Designing a minibinder for a PfkB family carbohydrate kinase

Our target is a PfkB family carbohydrate kinase from Alphaproteobacteria, or possibly one domain of it. The site has a short exposed strand, with a loop-and-helix stretch on one side and a helix rich in nonpolar side chains on the other.

Target sequence: MLNPAPARALHPSIFKHVDVLIPNESELRILLGLKPDDPSPSRDLAIRLRRLGVGTVVVTLGREGVLILSDEHDLHIRAPEVAVVDTTGAGDAFCSGFAVALAEGKSIPEAARYGTLCGSWACTKLGVVPSLGRRHEIEAFAKEIQ

We start from this 83-residue minibinder: SDEELIEVLEEILEVVPDNSPEEVVKAAKELAERHPGVLQAEESKGRYVLIIFVNGVSKLVLTKKAKPQDIYNLLKAIVEDLR

Folding the sequences together gives this model.
Amino acid sequence: MLNPAPARALHPSIFKHVDVLIPNESELRILLGLKPDDPSPSRDLAIRLRRLGVGTVVVTLGREGVLILSDEHDLHIRAPEVAVVDTTGAGDAFCSGFAVALAEGKSIPEAARYGTLCGSWACTKLGVVPSLGRRHEIEAFAKEIQ
Amino acid sequence: SDEELIEVLEEILEVVPDNSPEEVVKAAKELAERHPGVLQAEESKGRYVLIIFVNGVSKLVLTKKAKPQDIYNLLKAIVEDLR
């Protein structure tokens, strides 16, 4: 388990090489040299990262889901309402699910929907859970919450 | 840690010049198993995704069809920034 150490700004030249960047809201602000609680809307800040050369910005919003911003998409994918037990590892579960779906050929929005399900599933578990639930567990979870 | 990330990325950088993106991602996947909070790699049917966790919180994704030079440039830029 990694402790999410304090984020720091990256040199701007890195962003042009990045296909997808996946910050949470505080990381988004720190990456732009702002305070973690800067009151600017996260969508406006994601636009600034896009202008620095990032292909797609996926901002994780906790229980509000994710924001996707690219040339092709400007989407807010909402997270399901679930009985939250423990949010530890939800971000890692999102990233693992997102990576699996992309590798399977899913679009970025479809991969983000799957990642959101994985993150929400992880929130219903106590303590440190596997970063990725089994696909059948995620699919059953999705049916139960619909 | 940054030091762990630098070590992992430098090992990947050594294989990039002579190998396809698919071969680079397979090597990265083996490293990811030993460094799970630093790197994640997924591959399926010739598609691959590499997720790099910078400082444990920043997440950078490299998808398939990147040329070897694009992979090299990204990883080298990250290592230079961390040092």
């Amino acid at each position: 388990m990694l402790n999410p150490a304090p984020a720091r700004a990256l040199h701007p030249s890195i962003f042009k090489h990045v296909d997808v960047l996946i910050p949470n809201e505080s990381e988004l602000r720190i990456l732009l040299g702002l305070k973690p609680d800067d009151p600017s809307p996260s969508r406006d800040l994601a636009i600034r990262l896009r202008r620095l050369g990032v292909g797609t910005v996926v901002v994780t919003l906790g229980r509000e889901g994710v924001l996707i911003l690219s040339d092709e998409h400007d989407l807010h994918i909402r997270a399901p309402e679930v009985a939250v037990v423990d949010t530890t590892g939800a971000g890692d579960a999102f990233c693992s699910g997102f990576a699996v779906a992309l590798a399977e050929g899913k679009s970025i929005p479809e991969a983000a929907r799957y990642g959101t399900l994985c993150g929400s599933w992880a929130c219903t578990k106590l303590g440190v859970v596997p970063s990725l639930g089994r696909r059948h567990e995620i699919e059953a979870f999705a049916k139960e919450i619909q | 840690s940054d030091e762990e990330l630098i070590e992992v990325l430098e090992e990947i950088l050594e294989v990039v010049p002579d190998n396809s993106p698919e071969e680079v991602v397979k090597a990265a996947k083996e490293l990811a198993e030993r460094h799970p909070g630093v790197l994640q790699a997924e591959e399926s049917k010739g598609r691959y995704v590499l997720i790099i966790f910078v400082n444990g919180v920043s997440k950078l994704v490299l998808t398939k069809k990147a040329k070897p030079q694009d992979i090299y440039n990204l990883l080298k830029a990250i290592v230079e920034d961390l040092r």

Every structure and effect here comes from a prediction model, so real binding may differ.

At the outset, the binder's third strand pairs with the target strand at D19 to I22. Its first and second strands cover the target helix around C95 to A103, and its third helix lies against the target's I14 and H17. Mutations are always in the binder, and each variant is built on and compared with the reference, our best design so far.

Variant 1. We begin with G37K and I51F. G37 is a loop residue with no lasting target contact, while I51, in the second strand, rests on the target's C95 and A99. The predicted effect is negative. K37 finds no partner, F51 keeps only C95, and the binder's T63 and D81 lose hydrogen bonds. The ring may be too bulky here, though losing a flexible glycine could also matter.

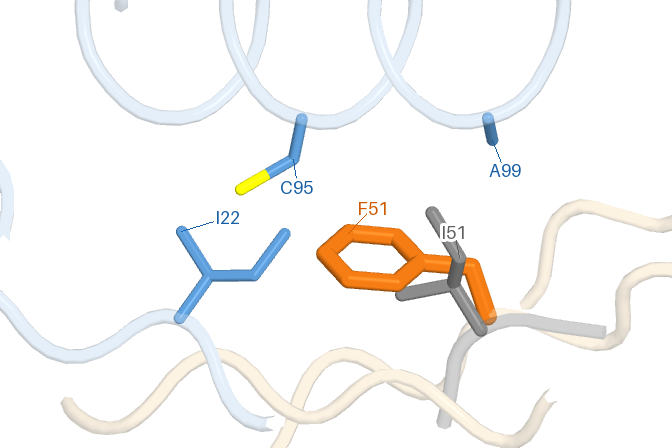
I51F near the target's I22, C95 and A99, with the old side chain gray, the new one orange and target residues blue. These views use one predicted model apiece and draw its polar contacts as dashes; the text follows the consensus of the predictions, so the two can differ.

Variant 2. Next come E43K and I78W. E43, in the first strand, only grazes the target's A103, and I78, in the third helix, lies against its I14. This variant underperforms badly in silico. The model cannot place it reliably, so we have no new contacts to read. Tryptophan may overfill the space beside I14, but the charge reversal is not excluded.

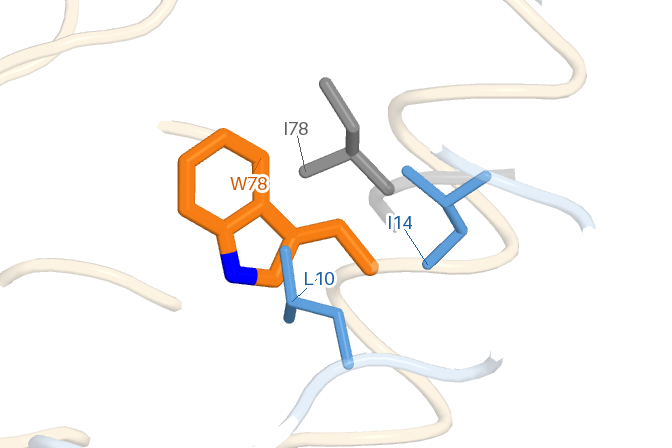
I78W with the target's L10 and I14.

Variant 3. K59L and L60I change neighbours in the third strand. K59 pairs its backbone with the target's I22, touches I22 and C95, and forms a salt bridge with E27. L60 sits on the target's V18 and L21. The predicted effect is positive, and this becomes the reference. L59 now takes over V18 and L21, while I60 inherits V61's backbone bonds to the target's D19 and V20 and nestles against V20, I22 and F98. The strand has apparently slipped by one residue. That probably gives each of its faces a well-fitting nonpolar side chain, making up for the lost salt bridge.

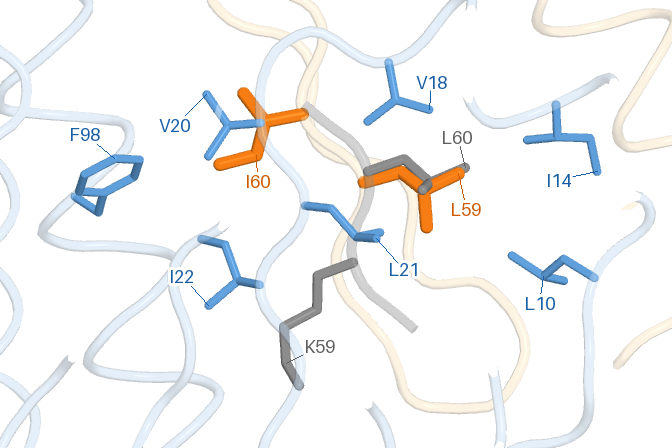
K59L and L60I among the target's V18, V20, L21, I22 and F98.

Variant 4. Now take L59E and L74F. L59 covers the target's V18 and L21, and L74, in the third helix, leans on its H17. The predicted effect is strongly negative, and no dependable binding arrangement emerges. Burying a carboxylate against nonpolar side chains is costly, which makes E59 the likelier cause, although F74 may contribute.

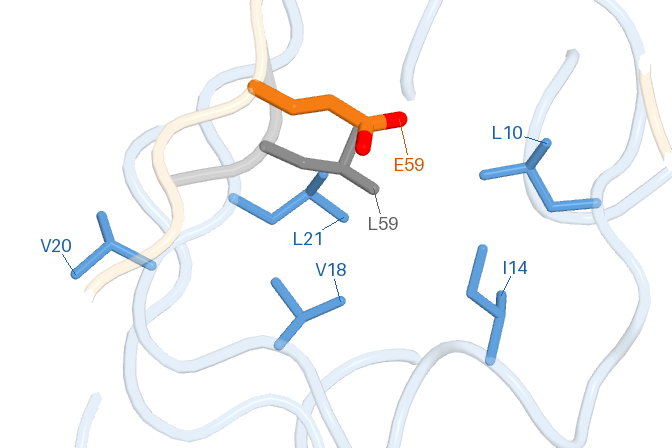
L59E beside the target's I14, V18 and L21.

Variant 5. Here the mutations are S44V and D81Y. S44, in the first strand, touches the target's A103 and E104. D81, near the end of the third helix, hydrogen-bonds to the backbone of the target's H11 and contacts H11 and I14. The pair underperforms in silico. V44 keeps only A103, and Y81 moves to L10 and gives up the hydrogen bond. Both positions may be better served by small polar side chains.

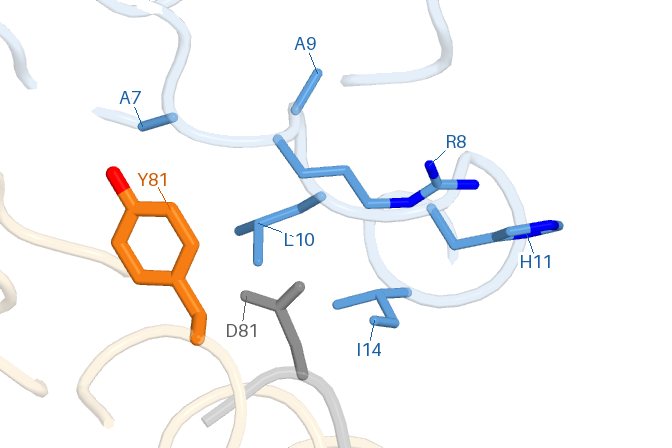
D81Y near the target's L10, H11 and I14.

Variant 6. We turn to Q40R and N55H. Q40, in the first strand, hydrogen-bonds to the target's S96, and the loop residue N55 touches its A7. In silico, this variant outperforms the reference, so we keep both mutations. R40 retains the bond to S96, and H55 lies against the target's R8. Arginine near the target's acidic D92 could help, but no salt bridge appears in this model, and the contacts say little about the gain.

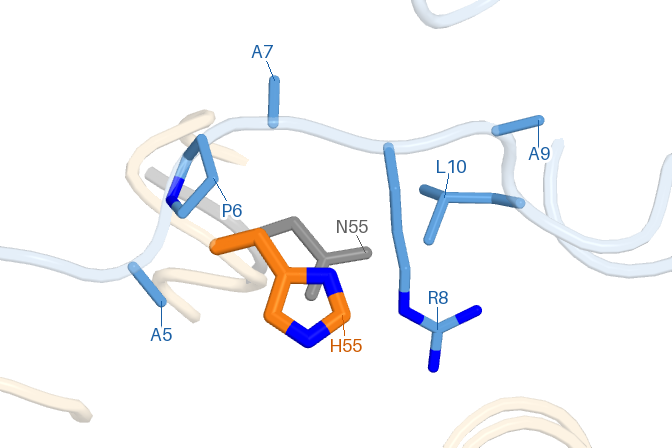
N55H along the target loop containing A7, R8 and L10.

Variant 7. Consider V61Y with D81L. Since the strand shifted, V61 only skims the target's H17 and D19, while D81 still bonds to the backbone of H11 and touches H11 and I14. The predicted effect is large and negative. Y61 reaches H17, L81 moves to L10, and the binder's I78 loses the target's I14. Leucine cannot supply aspartate's side-chain hydrogen bond, and the bulky tyrosine may further unsettle the third helix.

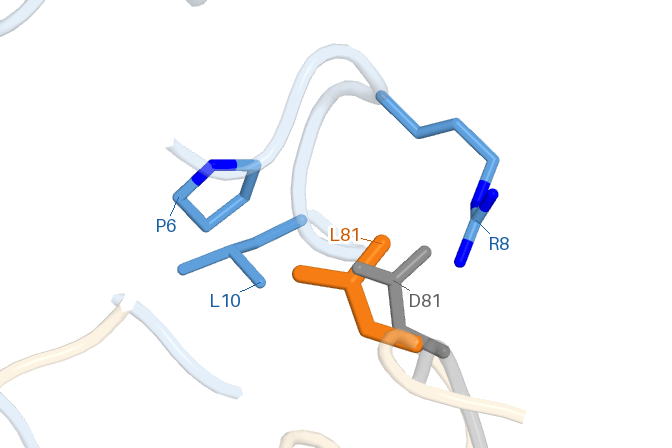
D81L with the target's P6, R8 and L10, the old binder superimposed on the new pose.

Variant 8. This one combines V49H and I78Y. V49, in the second strand, fits among the target's A99, L102 and A103, and I78 meets its I14. The variant underperforms by a wide margin in silico, with no trustworthy placement on the target. Each mutation puts a larger, more polar ring into a nonpolar contact, so either could be responsible.

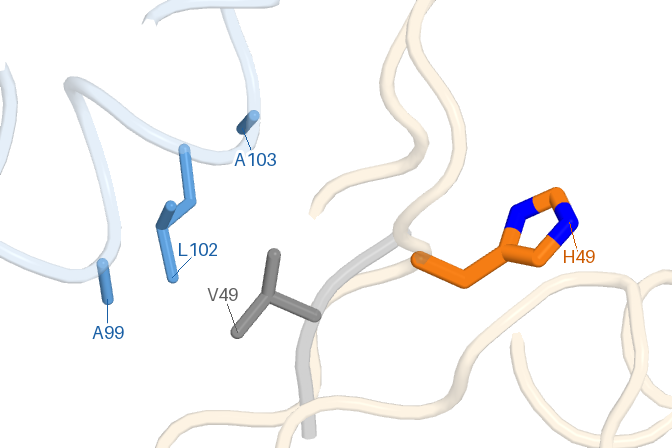
V49H facing the target's A99, L102 and A103.

Variant 9. Next we have I51Y and L74M. In the reference, I51 touches the target's A99 and L74 its H17. The predicted effect is sharply negative. M74 keeps H17, while Y51 trades A99 for C95. The binder's R40 gains a salt bridge to the target's D92, and its R47 loses E104. As with phenylalanine, a ring at 51 may keep the sheet from settling onto the target helix, though the contacts hardly explain so large a drop.

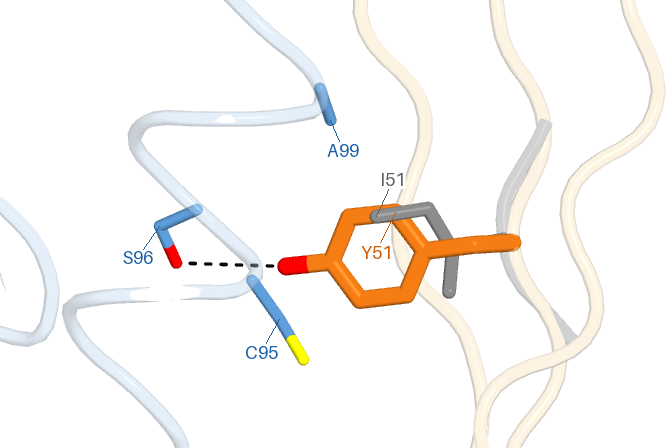
I51Y beside the target's C95, S96 and A99.

Variant 10. Now come S58P and A66H. S58, in the third strand, pairs its backbone with the target's I22, and A66, in a loop, has no stable partner. This variant outperforms the reference in silico and replaces it. P58 keeps the backbone bond, presumably through its carbonyl, since proline has no amide hydrogen, and adds contact with C95. H66 hydrogen-bonds to the target's D19. Elsewhere, the binder's R40 forms a salt bridge with D92, its F53 meets C95 and its D70 meets H17. A stiffer strand and a new polar anchor could both be helping.

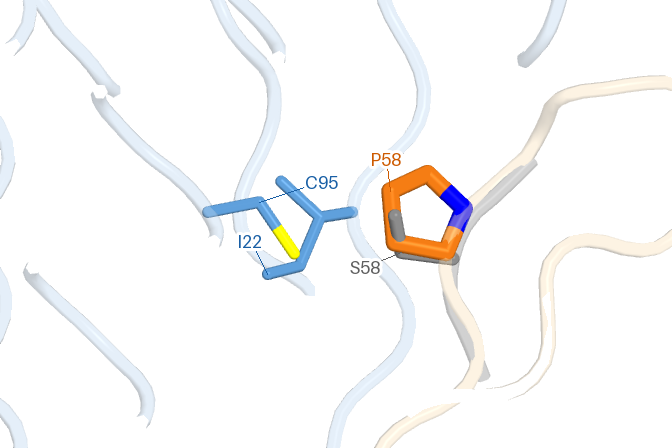
S58P with the target's I22 and C95.

Variant 11. Here we make V25A, S44D and I51T. V25, in the second helix, has no persistent target contact. S44 touches the target's A103 and E104, and I51 rests on its C95 and A99. The predicted effect is positive, and all three enter the reference. A25 stays out of the interface, D44 keeps the same partners, and T51 only brushes the helix. The binder's R47 now hydrogen-bonds to the backbone of the target's A103 and E104, although I60 loses I22 and L62 loses L102. Perhaps D44 helps orient the arginine, or the smaller T51 eases the fit.

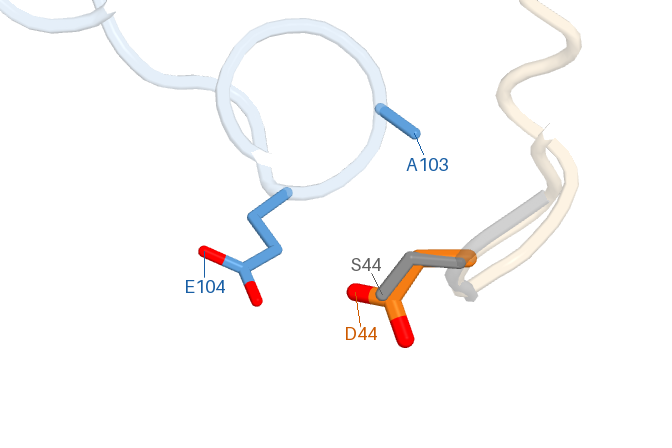
S44D next to the target's A103 and E104.

Variant 12. Let us look at I60T and A77S. I60 pairs with the target strand and sits against V20, F98 and L102, while A77, in the third helix, makes only glancing contact with the target's S13 and I14. The variant underperforms in silico. S77 remains marginal, and T60 keeps the backbone pairing and V20 but loses F98 and L102. Threonine is probably too short and polar for this pocket.

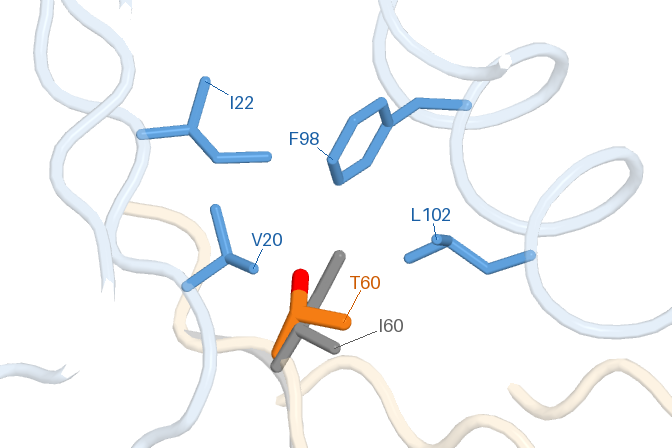
I60T among the target's V20, I22, F98 and L102.

Variant 13. A77S appears again, now with L59D. A77 is at the fringe of the target's S13 and I14, and L59 covers its V18 and L21. The predicted effect is heavily negative, and the model finds no convincing complex. A77S still allowed a complex in variant 12, so suspicion falls on aspartate. Together with L59E, this suggests that the nonpolar patch does not tolerate an acid.

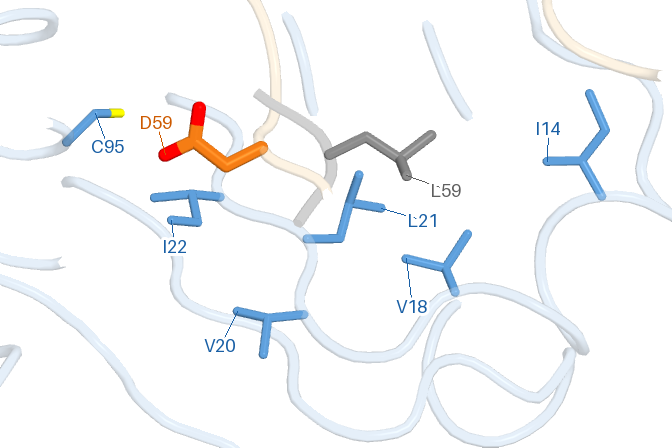
L59D near the target's V18, V20 and L21.

Variant 14. P58Y and L62K both lie in the third strand. P58 pairs with the target's I22 and touches C95, and L62 contacts its D19, with a backbone hydrogen bond. Together they underperform in silico. Both new residues preserve those contacts, and Y58 even hydrogen-bonds to the target's D92. However, the binder's F53 loses C95 and its I60 loses L102. The added bond seems not to repay the disturbed nonpolar packing.

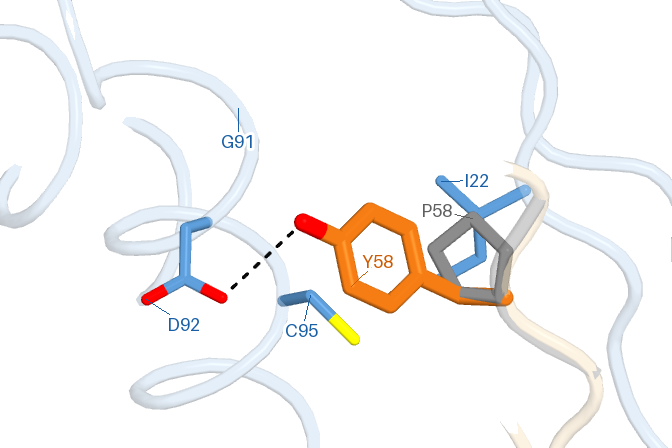
P58Y with the target's I22, D92 and C95.

Variant 15. This variant carries E42R, P58V and D81L. E42, in the first strand, lies on the target's A99 and V100, P58 meets I22 and C95, and D81 bonds to the backbone of H11 and touches I14. Here the predicted effect is negative. R42 and V58 keep their partners, while L81 shifts to the target's A9 and the H11 bond disappears. Losing that anchor is a plausible cause again, but the nonpolar contacts around the third strand also rearrange.

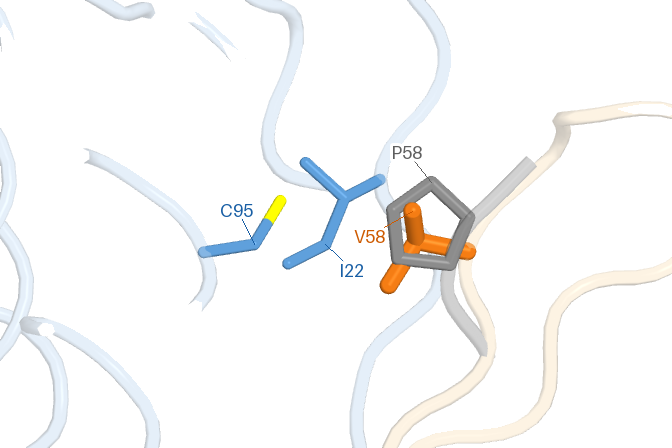
P58V beside the target's I22 and C95.

Variant 16. Next are E42L and I60A. E42 covers the target's A99 and V100, and I60 fills the space by its V20, F98 and L102. In silico, the result underperforms the reference. L42 keeps the same neighbours, whereas A60 retains only the backbone pairing. As with threonine, the likely cost is an underfilled pocket.

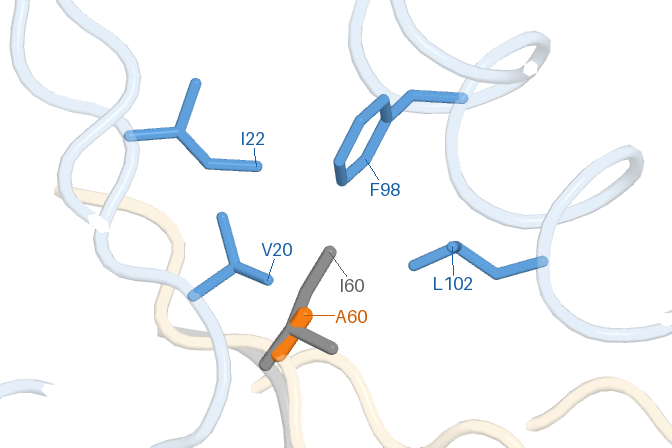
I60A with the target's V20, I22, F98 and L102.

Variant 17. We now enlarge three side chains with V49I, F53Y and I60F. V49 contacts the target's A99, L102 and A103, F53 its C95, and I60 its V20, F98 and L102. The predicted effect is negative, and by a lot. I49 keeps its partners, but Y53 has only a faint hold near D92 and C95. F60 spreads across V20, I22, C95, F98 and A99 and leaves L102. Despite this broader contact, the combined bulk may crowd the interface.

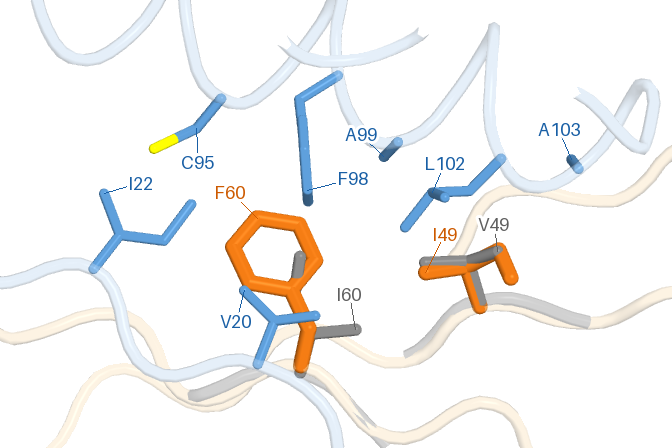
I60F and V49I against the target's V20, I22, C95, F98, A99, L102 and A103.

Variant 18. Take R47F, H55I and P58I. R47, in the second strand, hydrogen-bonds to the backbone of the target's A103 and E104. H55 touches the target's R8, and P58 its I22 and C95. This combination severely underperforms in silico and yields no credible bound structure. Phenylalanine cannot donate arginine's hydrogen bonds at the end of the helix, which may matter, but we cannot separate the three mutations.

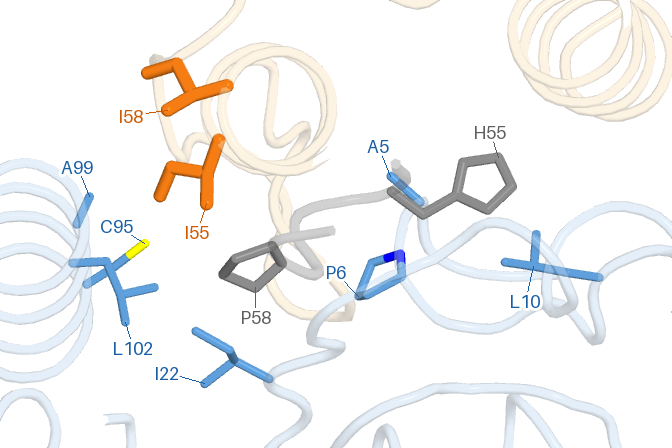
H55I and P58I near the target's P6, L10, I22 and C95, with the variant superimposed on the earlier design's pose.

Variant 19. Here we pair E42A with L62F. E42 lies on the target's A99 and V100, and L62 touches and backbone-bonds to its D19. The predicted effect is neutral, so the reference stands. A42 keeps both partners. F62 holds D19 and extends to V20 and L102, while the binder's I60 loses L102. Contact may simply be redistributed, or the two mutations may offset each other.

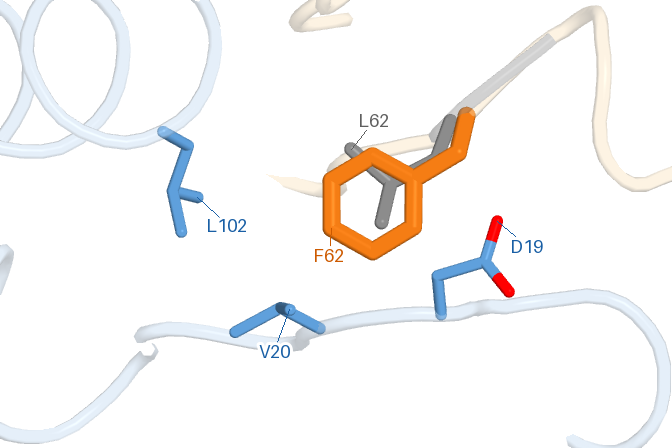
L62F beside the target's D19, V20 and L102.

The best design overall is variant 11, which carries V25A, Q40R, S44D, I51T, N55H, S58P, K59L, L60I and A66H. It far outperforms the starting design in silico, and its interface is predicted with confidence.

Final sequence: SDEELIEVLEEILEVVPDNSPEEVAKAAKELAERHPGVLRAEEDKGRYVLTIFVHGVPLIVLTKKHKPQDIYNLLKAIVEDLR

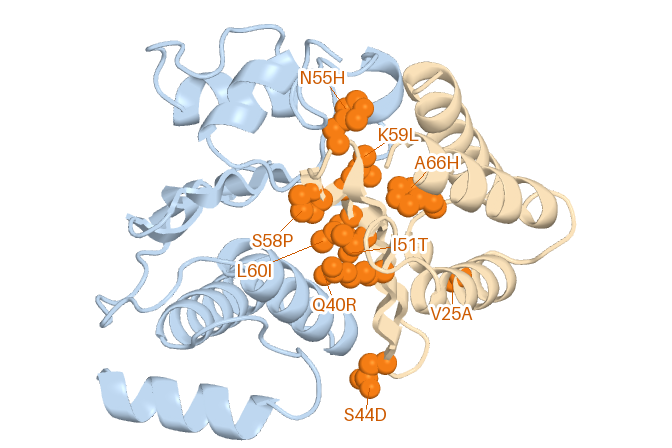
The whole final complex, with the target pale blue, the binder pale orange and side chains that differ from the start shown as orange spheres.

So what does this target want? With the caution that mutations always came in groups, the predictions favor a binder strand paired with the target's D19 to I22 and nonpolar on both faces. That means proline at binder position 58 against I22 and C95, leucine at 59 on V18 and L21, and a mid-sized isoleucine at 60 against V20, F98 and L102. Around this core, they favor a compact V49 on the target helix, a modest side chain at 51, F53 on the target's C95, and aliphatic L74 and I78 by its I14 and H17.

At the rim, the predictions favor polar anchors: the binder's R40 to the target's D92, R47 to the backbone of A103 and E104, H66 to D19, and D81 to the backbone of H11. Binder positions 42 and 62 look more permissive. The things to avoid are acids at 59, a much smaller or larger side chain at 60, rings at 49, 51 or 78, and nonpolar replacements for R47 or D81.